Mutating a nanobody against a MaoC/PaaZ domain protein

The target is a MaoC/PaaZ C-terminal domain-containing protein from Actinomycetes, possibly represented here by just one domain.

Target sequence: MTRVQIARYAGAVGDFNPIHVDEEFARAAGMPSVIAHGPLTVTLAIDALISQVGARTLRRFDARLRAPVLPGDTLTVVPSGDGVEIRTEAGKVVATATVVVENP

Starting nanobody sequence: QVQLVESGGGSVQAGGSLRLSCAASGYTISDYNMAWFRQAPGKGDERVAVIFPDYDYTNYADSVKGRFTISQDNAKNTVYLQMNSLKPEDTALYYCASVFPESYPLDYDNWGQGTQVTVSS

Here is the predicted structure of the unmutated complex.
Amino acid sequence: MTRVQIARYAGAVGDFNPIHVDEEFARAAGMPSVIAHGPLTVTLAIDALISQVGARTLRRFDARLRAPVLPGDTLTVVPSGDGVEIRTEAGKVVATATVVVENP
Amino acid sequence: QVQLVESGGGSVQAGGSLRLSCAASGYTISDYNMAWFRQAPGKGDERVAVIFPDYDYTNYADSVKGRFTISQDNAKNTVYLQMNSLKPEDTALYYCASVFPESYPLDYDNWGQGTQVTVSS
Repeated sequence: MTRVQIARYAGAVGDFNPIHVDEEFARAAGMPSVIAHGPLTVTLAIDALISQVGARTLRRFDARLRAPVLPGDTLTVVPSGDGVEIRTEAGKVVATATVVVENP
Repeated sequence: QVQLVESGGGSVQAGGSLRLSCAASGYTISDYNMAWFRQAPGKGDERVAVIFPDYDYTNYADSVKGRFTISQDNAKNTVYLQMNSLKPEDTALYYCASVFPESYPLDYDNWGQGTQVTVSS
């Protein structure tokens, strides 16, 4: 995750909340730095899940944020039951996603 | 009709512990970032703790780090401040505040009345 990725996402979705783009504001609010958008983290998790299971099998997924993602964090996908956990290199769970396959 | 009400303040000897409560009504605390502030006599306000429930994240002022813990109980719609290893310099009016996560500029817009904490030598 990089500051460039965060900035590109802010532009793409029109979410310029200063917690994502203004270091001074983010630190004043109590974060260690700017943080990634929740949907950006979820999208990265979904892309990883699609790569794992294939787009044709994916009908629905549930995802939750579990920790902030900072610039410099390296995210890994860890299989977990019906889905994935998204972890930092340090092992912190930042998101969970579950594949839901509905019967036809 | 939004209201924050603190309780749990009082007098305690140095080295002691207290737990403050901040009960909310008129809104759901998990939709907000919650903070504890204190104001010592003759000094400005200091934010001692903040909780970001959307990210399961907390942060503390250096003066209280390792001694104070912010937490919340969503079933009771209440935020807590556990204060351990209290020092005389922790004597202050303690109050809680909330801010909507999308608020810009940073402007806490709901404040409690406060509860007094006095730490004696």

Residues are numbered sequentially along each chain, without an antibody numbering scheme. The target's site combines helical residues (Pro18, Ile19, Phe25, Ala28, Ala29), loop residues (Asn17, Gly30 to Pro32, Ile35, Arg66 to Pro68) and Leu65 on a strand. The starting nanobody sets CDR3 against the region from Asn17 to Ala29 and CDR2 mainly against the loops beyond it.

All structures and binding effects here are computed, not measured. Every mutation is in the nanobody, and each design is compared with the best so far, called the template.

Design 1. Tyr57→Ser with Leu106→Phe ranks far below the starting nanobody. In the template, Tyr57 in CDR2 lies against the target's Met31, Pro32 and Pro68, and Leu106 in CDR3 against its Phe25 and Ala29. The variant has no reliable pose, but serine may offer too little surface, or phenylalanine too much bulk.

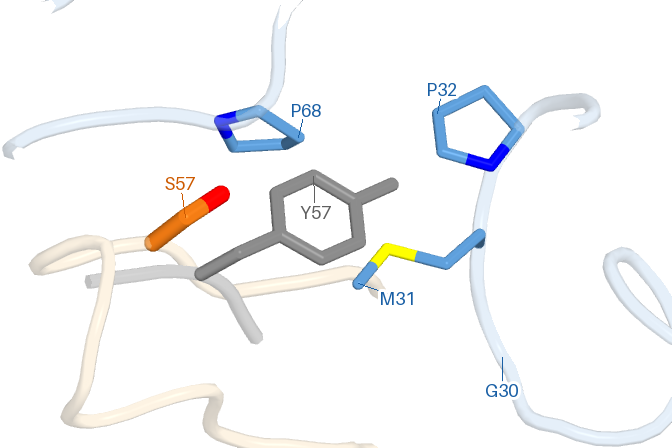
Tyr57→Ser beside target Gly30, Met31, Pro32 and Pro68, with the old side chain gray, the new one orange and target residues blue. The close-ups each come from a single predicted structure, whose polar contacts are dashed; the text follows the consensus of the predictions, so the two can differ.

Design 2. Pro101→Phe with Ser103→Asn, both in CDR3, underperforms in silico. The template's Pro101 backbone hydrogen-bonds to the target's Asn17, while Ser103 only grazes its Phe25. The variant cannot be placed with confidence, and these contacts do not explain the loss.

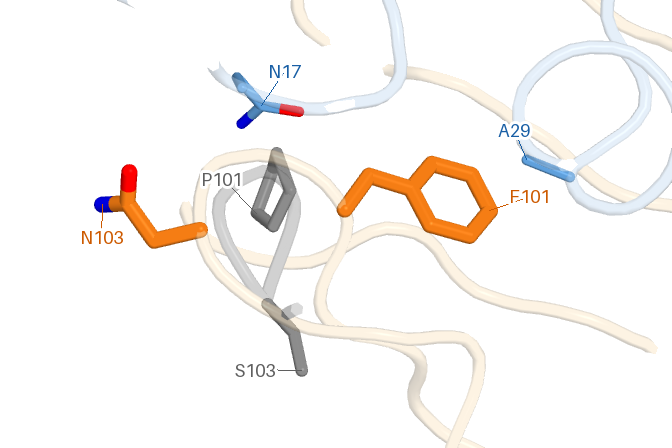
Pro101→Phe and Ser103→Asn near target Asn17 and Ala29.

Design 3. Tyr57→His with Pro101→Phe is a poorer predicted binder. The pair alters both the ring on the target's Met31 and prolines and the residue bonded to its Asn17. With the pose uncertain, neither mutation can be singled out.

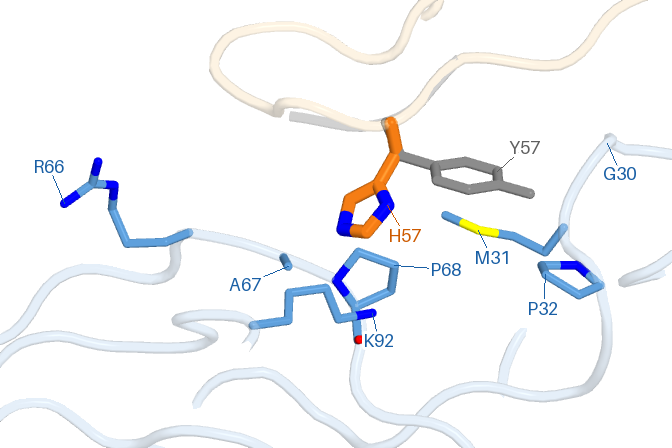
Tyr57→His, overlaid on the earlier pose, near target Gly30, Met31, Pro32 and Pro68.

Design 4. Pro101→Phe with Tyr104→Pro outperforms the template in silico and replaces it. Pro104 in CDR3 covers the target's Pro18 and Phe25 as tyrosine did. Phe101 only brushes the target's Asn17, which now bonds to the backbones of the nanobody's Glu102 and Ser103. Tyr57 gains a hydrogen bond to the target's Gly30 backbone, while Phe52 loses touch with that glycine. Moving the proline may reshape CDR3 favorably, though neither mutation is tested alone.

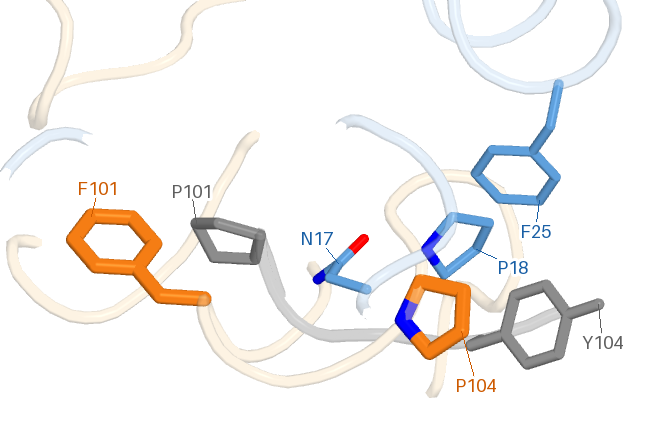
Tyr104→Pro and Pro101→Phe beside target Asn17, Pro18 and Phe25.

Design 5. Asp54→Trp with Leu106→Phe is predicted to impair binding severely. The template's Asp54 in CDR2 hardly reaches the target's Leu65, whereas Leu106 rests on its Phe25, Ala28 and Ala29. Either larger ring could crowd the interface, but no dependable pose emerges to show this.

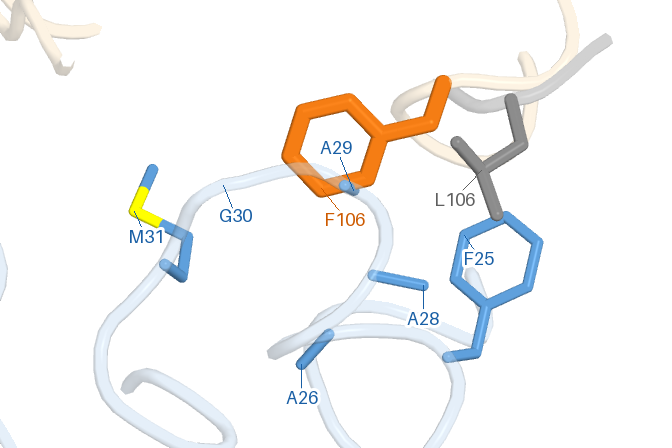
Leu106→Phe, overlaid on the earlier pose, near target Phe25, Ala28 and Ala29.

Design 6. Phe52→Tyr with Tyr55→Trp, both in CDR2, ranks much lower. Phe52 normally meets the target's nonpolar Ile19, Ala29 and Met31. Tyr55 contacts its Ile35, Gly38, Leu65 and Pro68 and forms a backbone-to-backbone hydrogen bond with Ala67. The variant's placement is unresolved; an added hydroxyl or a wider ring may fit poorly here.

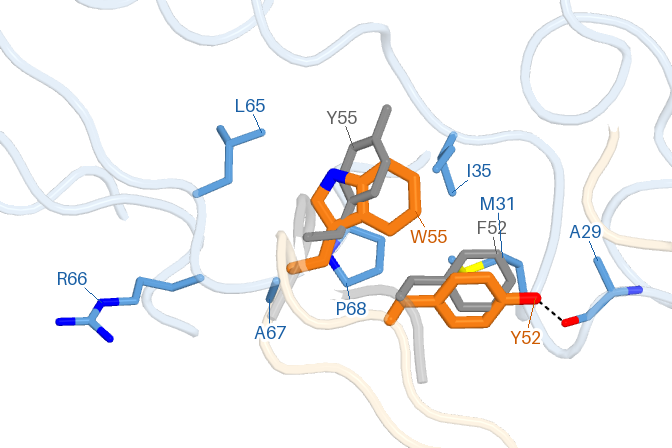
Tyr55→Trp and Phe52→Tyr near target Ala29, Met31, Ile35 and Leu65.

Design 7. Tyr55→Val with Pro105→Tyr underperforms badly in silico. Valine probably cannot span the surface that Tyr55 covers, and tyrosine replaces a compact CDR3 ring seated on the target's Ile19, Phe25 and Ala29. Either could matter, and the model finds no convincing pose.

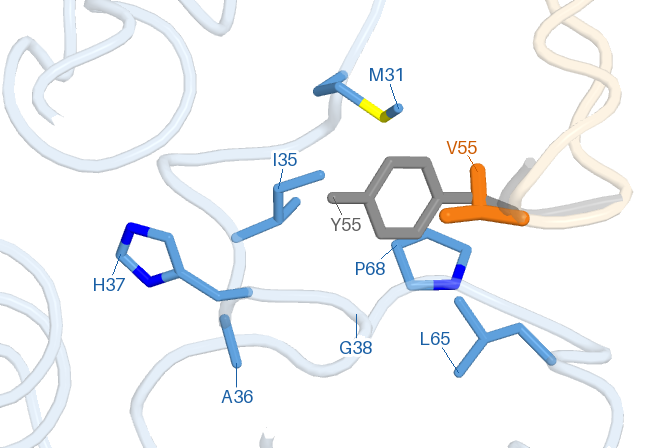
Tyr55→Val, overlaid on the earlier pose, near target Met31, Ile35, Leu65 and Pro68.

Design 8. Tyr57→His with Leu106→Phe gives a much poorer predicted binder. The mutations fall on the template's contacts with target Gly30 to Pro32 and with the Phe25 helix, and the pose becomes uncertain. Phe106 has now accompanied large losses with three different partners, suggesting that it suits this helix poorly.

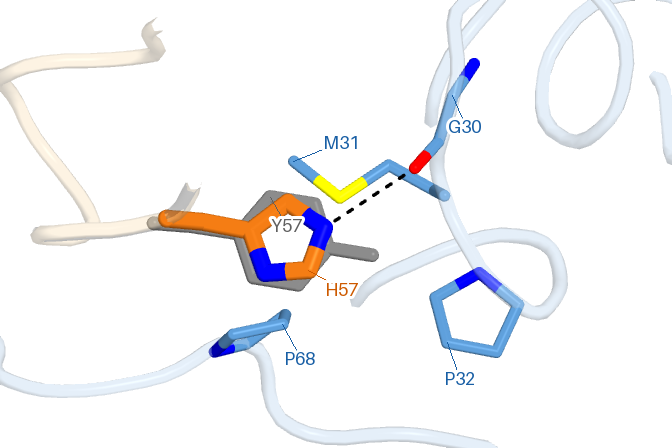
Tyr57→His beside target Gly30, Met31, Pro32 and Pro68.

Design 9. Asp54→Leu with Glu102→Thr is predicted to improve binding, and becomes the template. Leu54 packs against the target's Leu65, which aspartate scarcely reached, and Thr102 keeps the backbone bond to its Asn17. The new hydrophobic contact is a plausible cause, although the mutations are not separated.

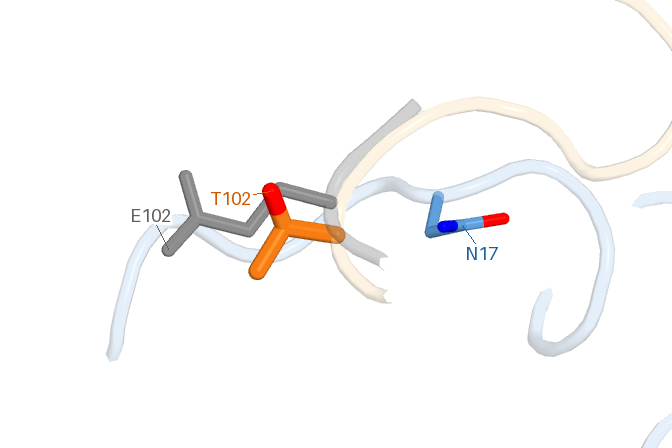
Glu102→Thr beside target Asn17.

Design 10. Leu54→Asp, Asp56→Pro, Pro104→Tyr and Pro105→Gly together rank far lower. In the template, these positions contact the target's Leu65, Arg66 and the patch around Phe25. The variant lacks a trustworthy pose. Removing both CDR3 prolines may loosen that loop, while a new proline could distort CDR2.

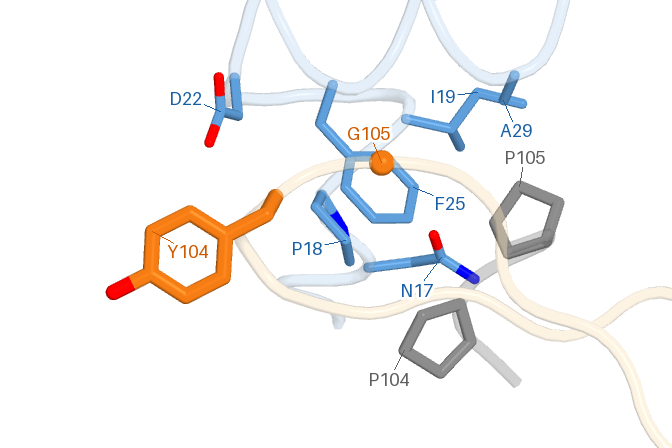
Pro105→Gly and Pro104→Tyr, overlaid on the earlier pose, near target Pro18, Ile19, Phe25 and Ala29.

Design 11. Pro104→Val with Leu106→Met underperforms in silico. Both new side chains keep their predecessors' partners around the target's Phe25. However, the nanobody's Phe52 and Pro105 lose contact with target Ala29, and Tyr57 loses its bond to Gly30. The more flexible replacements may let the nanobody sit differently.

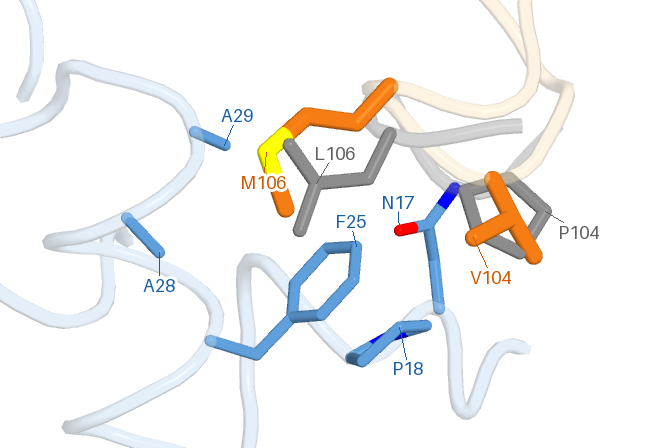
Leu106→Met and Pro104→Val beside target Pro18, Phe25, Ala28 and Ala29.

Design 12. Phe52→Leu with Tyr55→Asn is predicted to weaken binding greatly. The template's rings both touch the target's Met31, with Phe52 also on Ala29 and Tyr55 on Ile35, Leu65 and Pro68. Smaller side chains would probably cover less of this nonpolar surface, though the variant's position is undetermined.

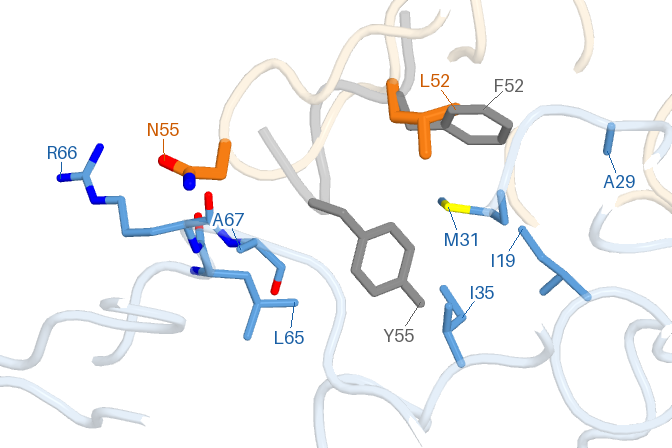
Tyr55→Asn and Phe52→Leu, overlaid on the earlier pose, near target Ala29, Met31, Ile35 and Leu65.

Design 13. Phe52→Pro with Tyr55→Pro falls far down the ranking. The same rings are removed, and no reliable pose remains. Proline also restricts the backbone and lacks an amide hydrogen, which could disturb the pairing of position 55 with the target's Ala67.

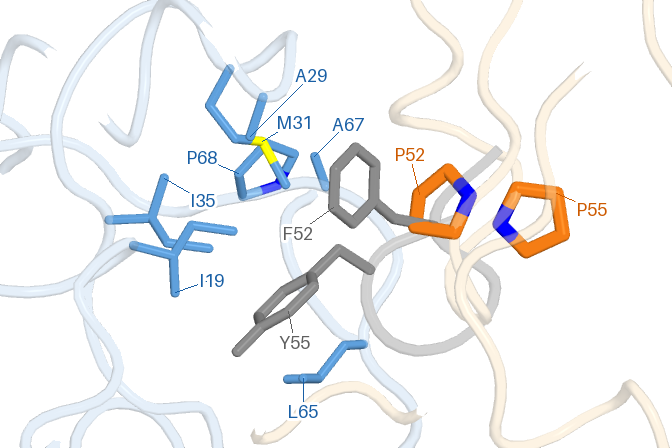
Tyr55→Pro and Phe52→Pro, overlaid on the earlier pose, near target Met31, Ile35, Leu65 and Ala67.

Design 14. Tyr57→Thr with Thr102→Asn is a far poorer predicted binder, with no settled pose. Position 102 bonds to the target's Asn17 through its backbone, which asparagine could in principle preserve. As with serine earlier, losing the ring against target Met31, Pro32 and Pro68 seems the likelier problem.

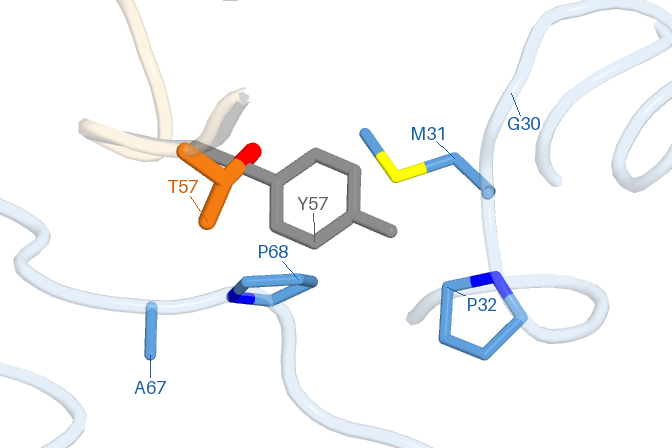
Tyr57→Thr, overlaid on the earlier pose, near target Gly30, Met31, Pro32 and Pro68.

Design 15. Asp56→Glu with Ser103→Asp ranks lower. Glu56 in CDR2 keeps the contact with the target's Arg66 and adds a salt bridge, while Asp103 retains the backbone bond to its Asn17. The contacts leave the decline unexplained, and show that an added salt bridge need not mean a better design.

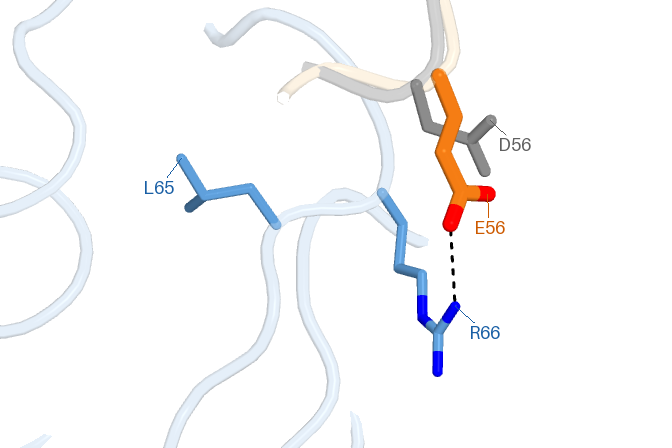
Asp56→Glu beside target Leu65 and Arg66.

Design 16. Phe52→Glu with Tyr55→Phe heavily underperforms in silico and cannot be positioned reliably. Position 55 loses only a hydroxyl, but position 52 gains a charge where it faced the target's Ala29 and Met31. Burying that charge could be costly, although the mutations are again inseparable.

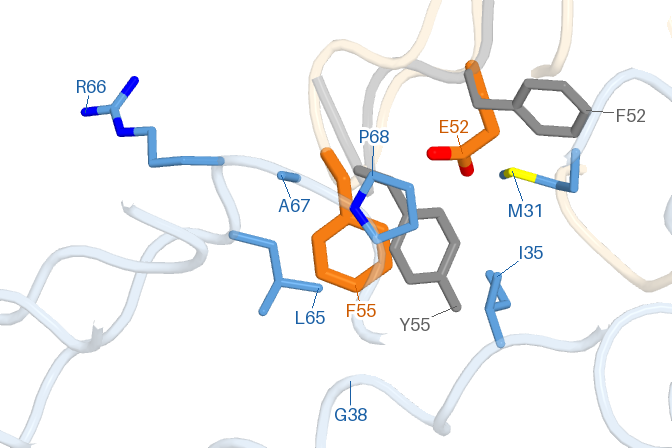
Tyr55→Phe and Phe52→Glu, overlaid on the earlier pose, near target Met31, Ile35, Leu65 and Pro68.

Design 17. Tyr57→His, Phe100→Pro, Thr102→Glu and Ser103→Asn together outperform the template in silico and are kept. His57 preserves tyrosine's packing and its bond to the target's Gly30. Glu102 only skims target Asn17, which now bonds to the backbones of Phe101 and Asn103. Phe52 regains contact with target Gly30, while Asn59 loses its bond there and Leu54 leaves target Leu65. Position 100 makes no steady contact before or after, so its proline may act by shaping CDR3. His57 and Asn103 each appeared in lower-ranking designs, so context evidently matters.

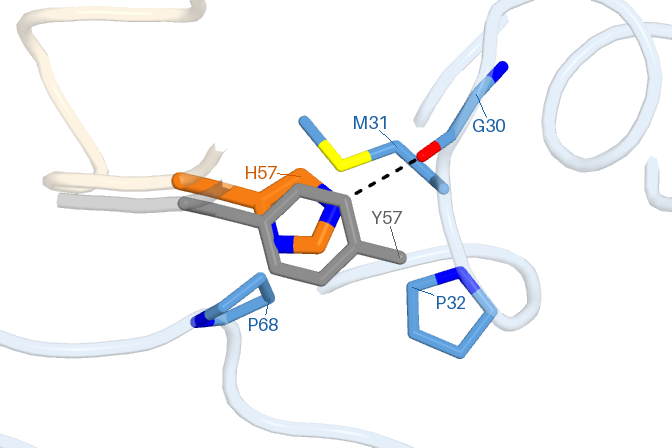
Tyr57→His beside target Gly30, Met31, Pro32 and Pro68.

Design 17 is the best overall and ranks far above the start, with moderate confidence in its predicted interface. It carries Asp54→Leu, Tyr57→His, Phe100→Pro, Pro101→Phe, Ser103→Asn and Tyr104→Pro, with the original Glu102 restored.

Final sequence: QVQLVESGGGSVQAGGSLRLSCAASGYTISDYNMAWFRQAPGKGDERVAVIFPLYDHTNYADSVKGRFTISQDNAKNTVYLQMNSLKPEDTALYYCASVPFENPPLDYDNWGQGTQVTVSS

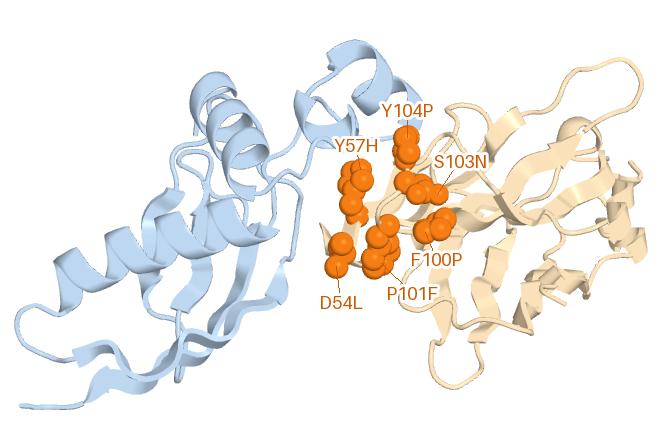
The final complex, with the target pale blue, the nanobody pale orange and side chains that differ from the start as orange spheres.

For this target, the predictions favor rings in CDR2: Phe52 on the target's Ala29 to Met31, Tyr55 across its Met31, Ile35 and Leu65 with a backbone bond to Ala67, and histidine or tyrosine at 57 against its Pro32 and Pro68. In CDR3 they favor compact nonpolar side chains, with Pro104, Pro105 and Leu106 around the target's Phe25, and a loop that presents its backbone to Asn17. The nanobody's framework Arg47 bonds to the target backbone at Ala28 and Ala29, and its Asp56 rests on target Arg66.

The predictions disfavor replacing Phe52 and Tyr55, small polar residues at 57, phenylalanine at 106 and removal of the prolines at 104 and 105. Since every design combines mutations, these preferences are inferred from patterns rather than from isolated effects.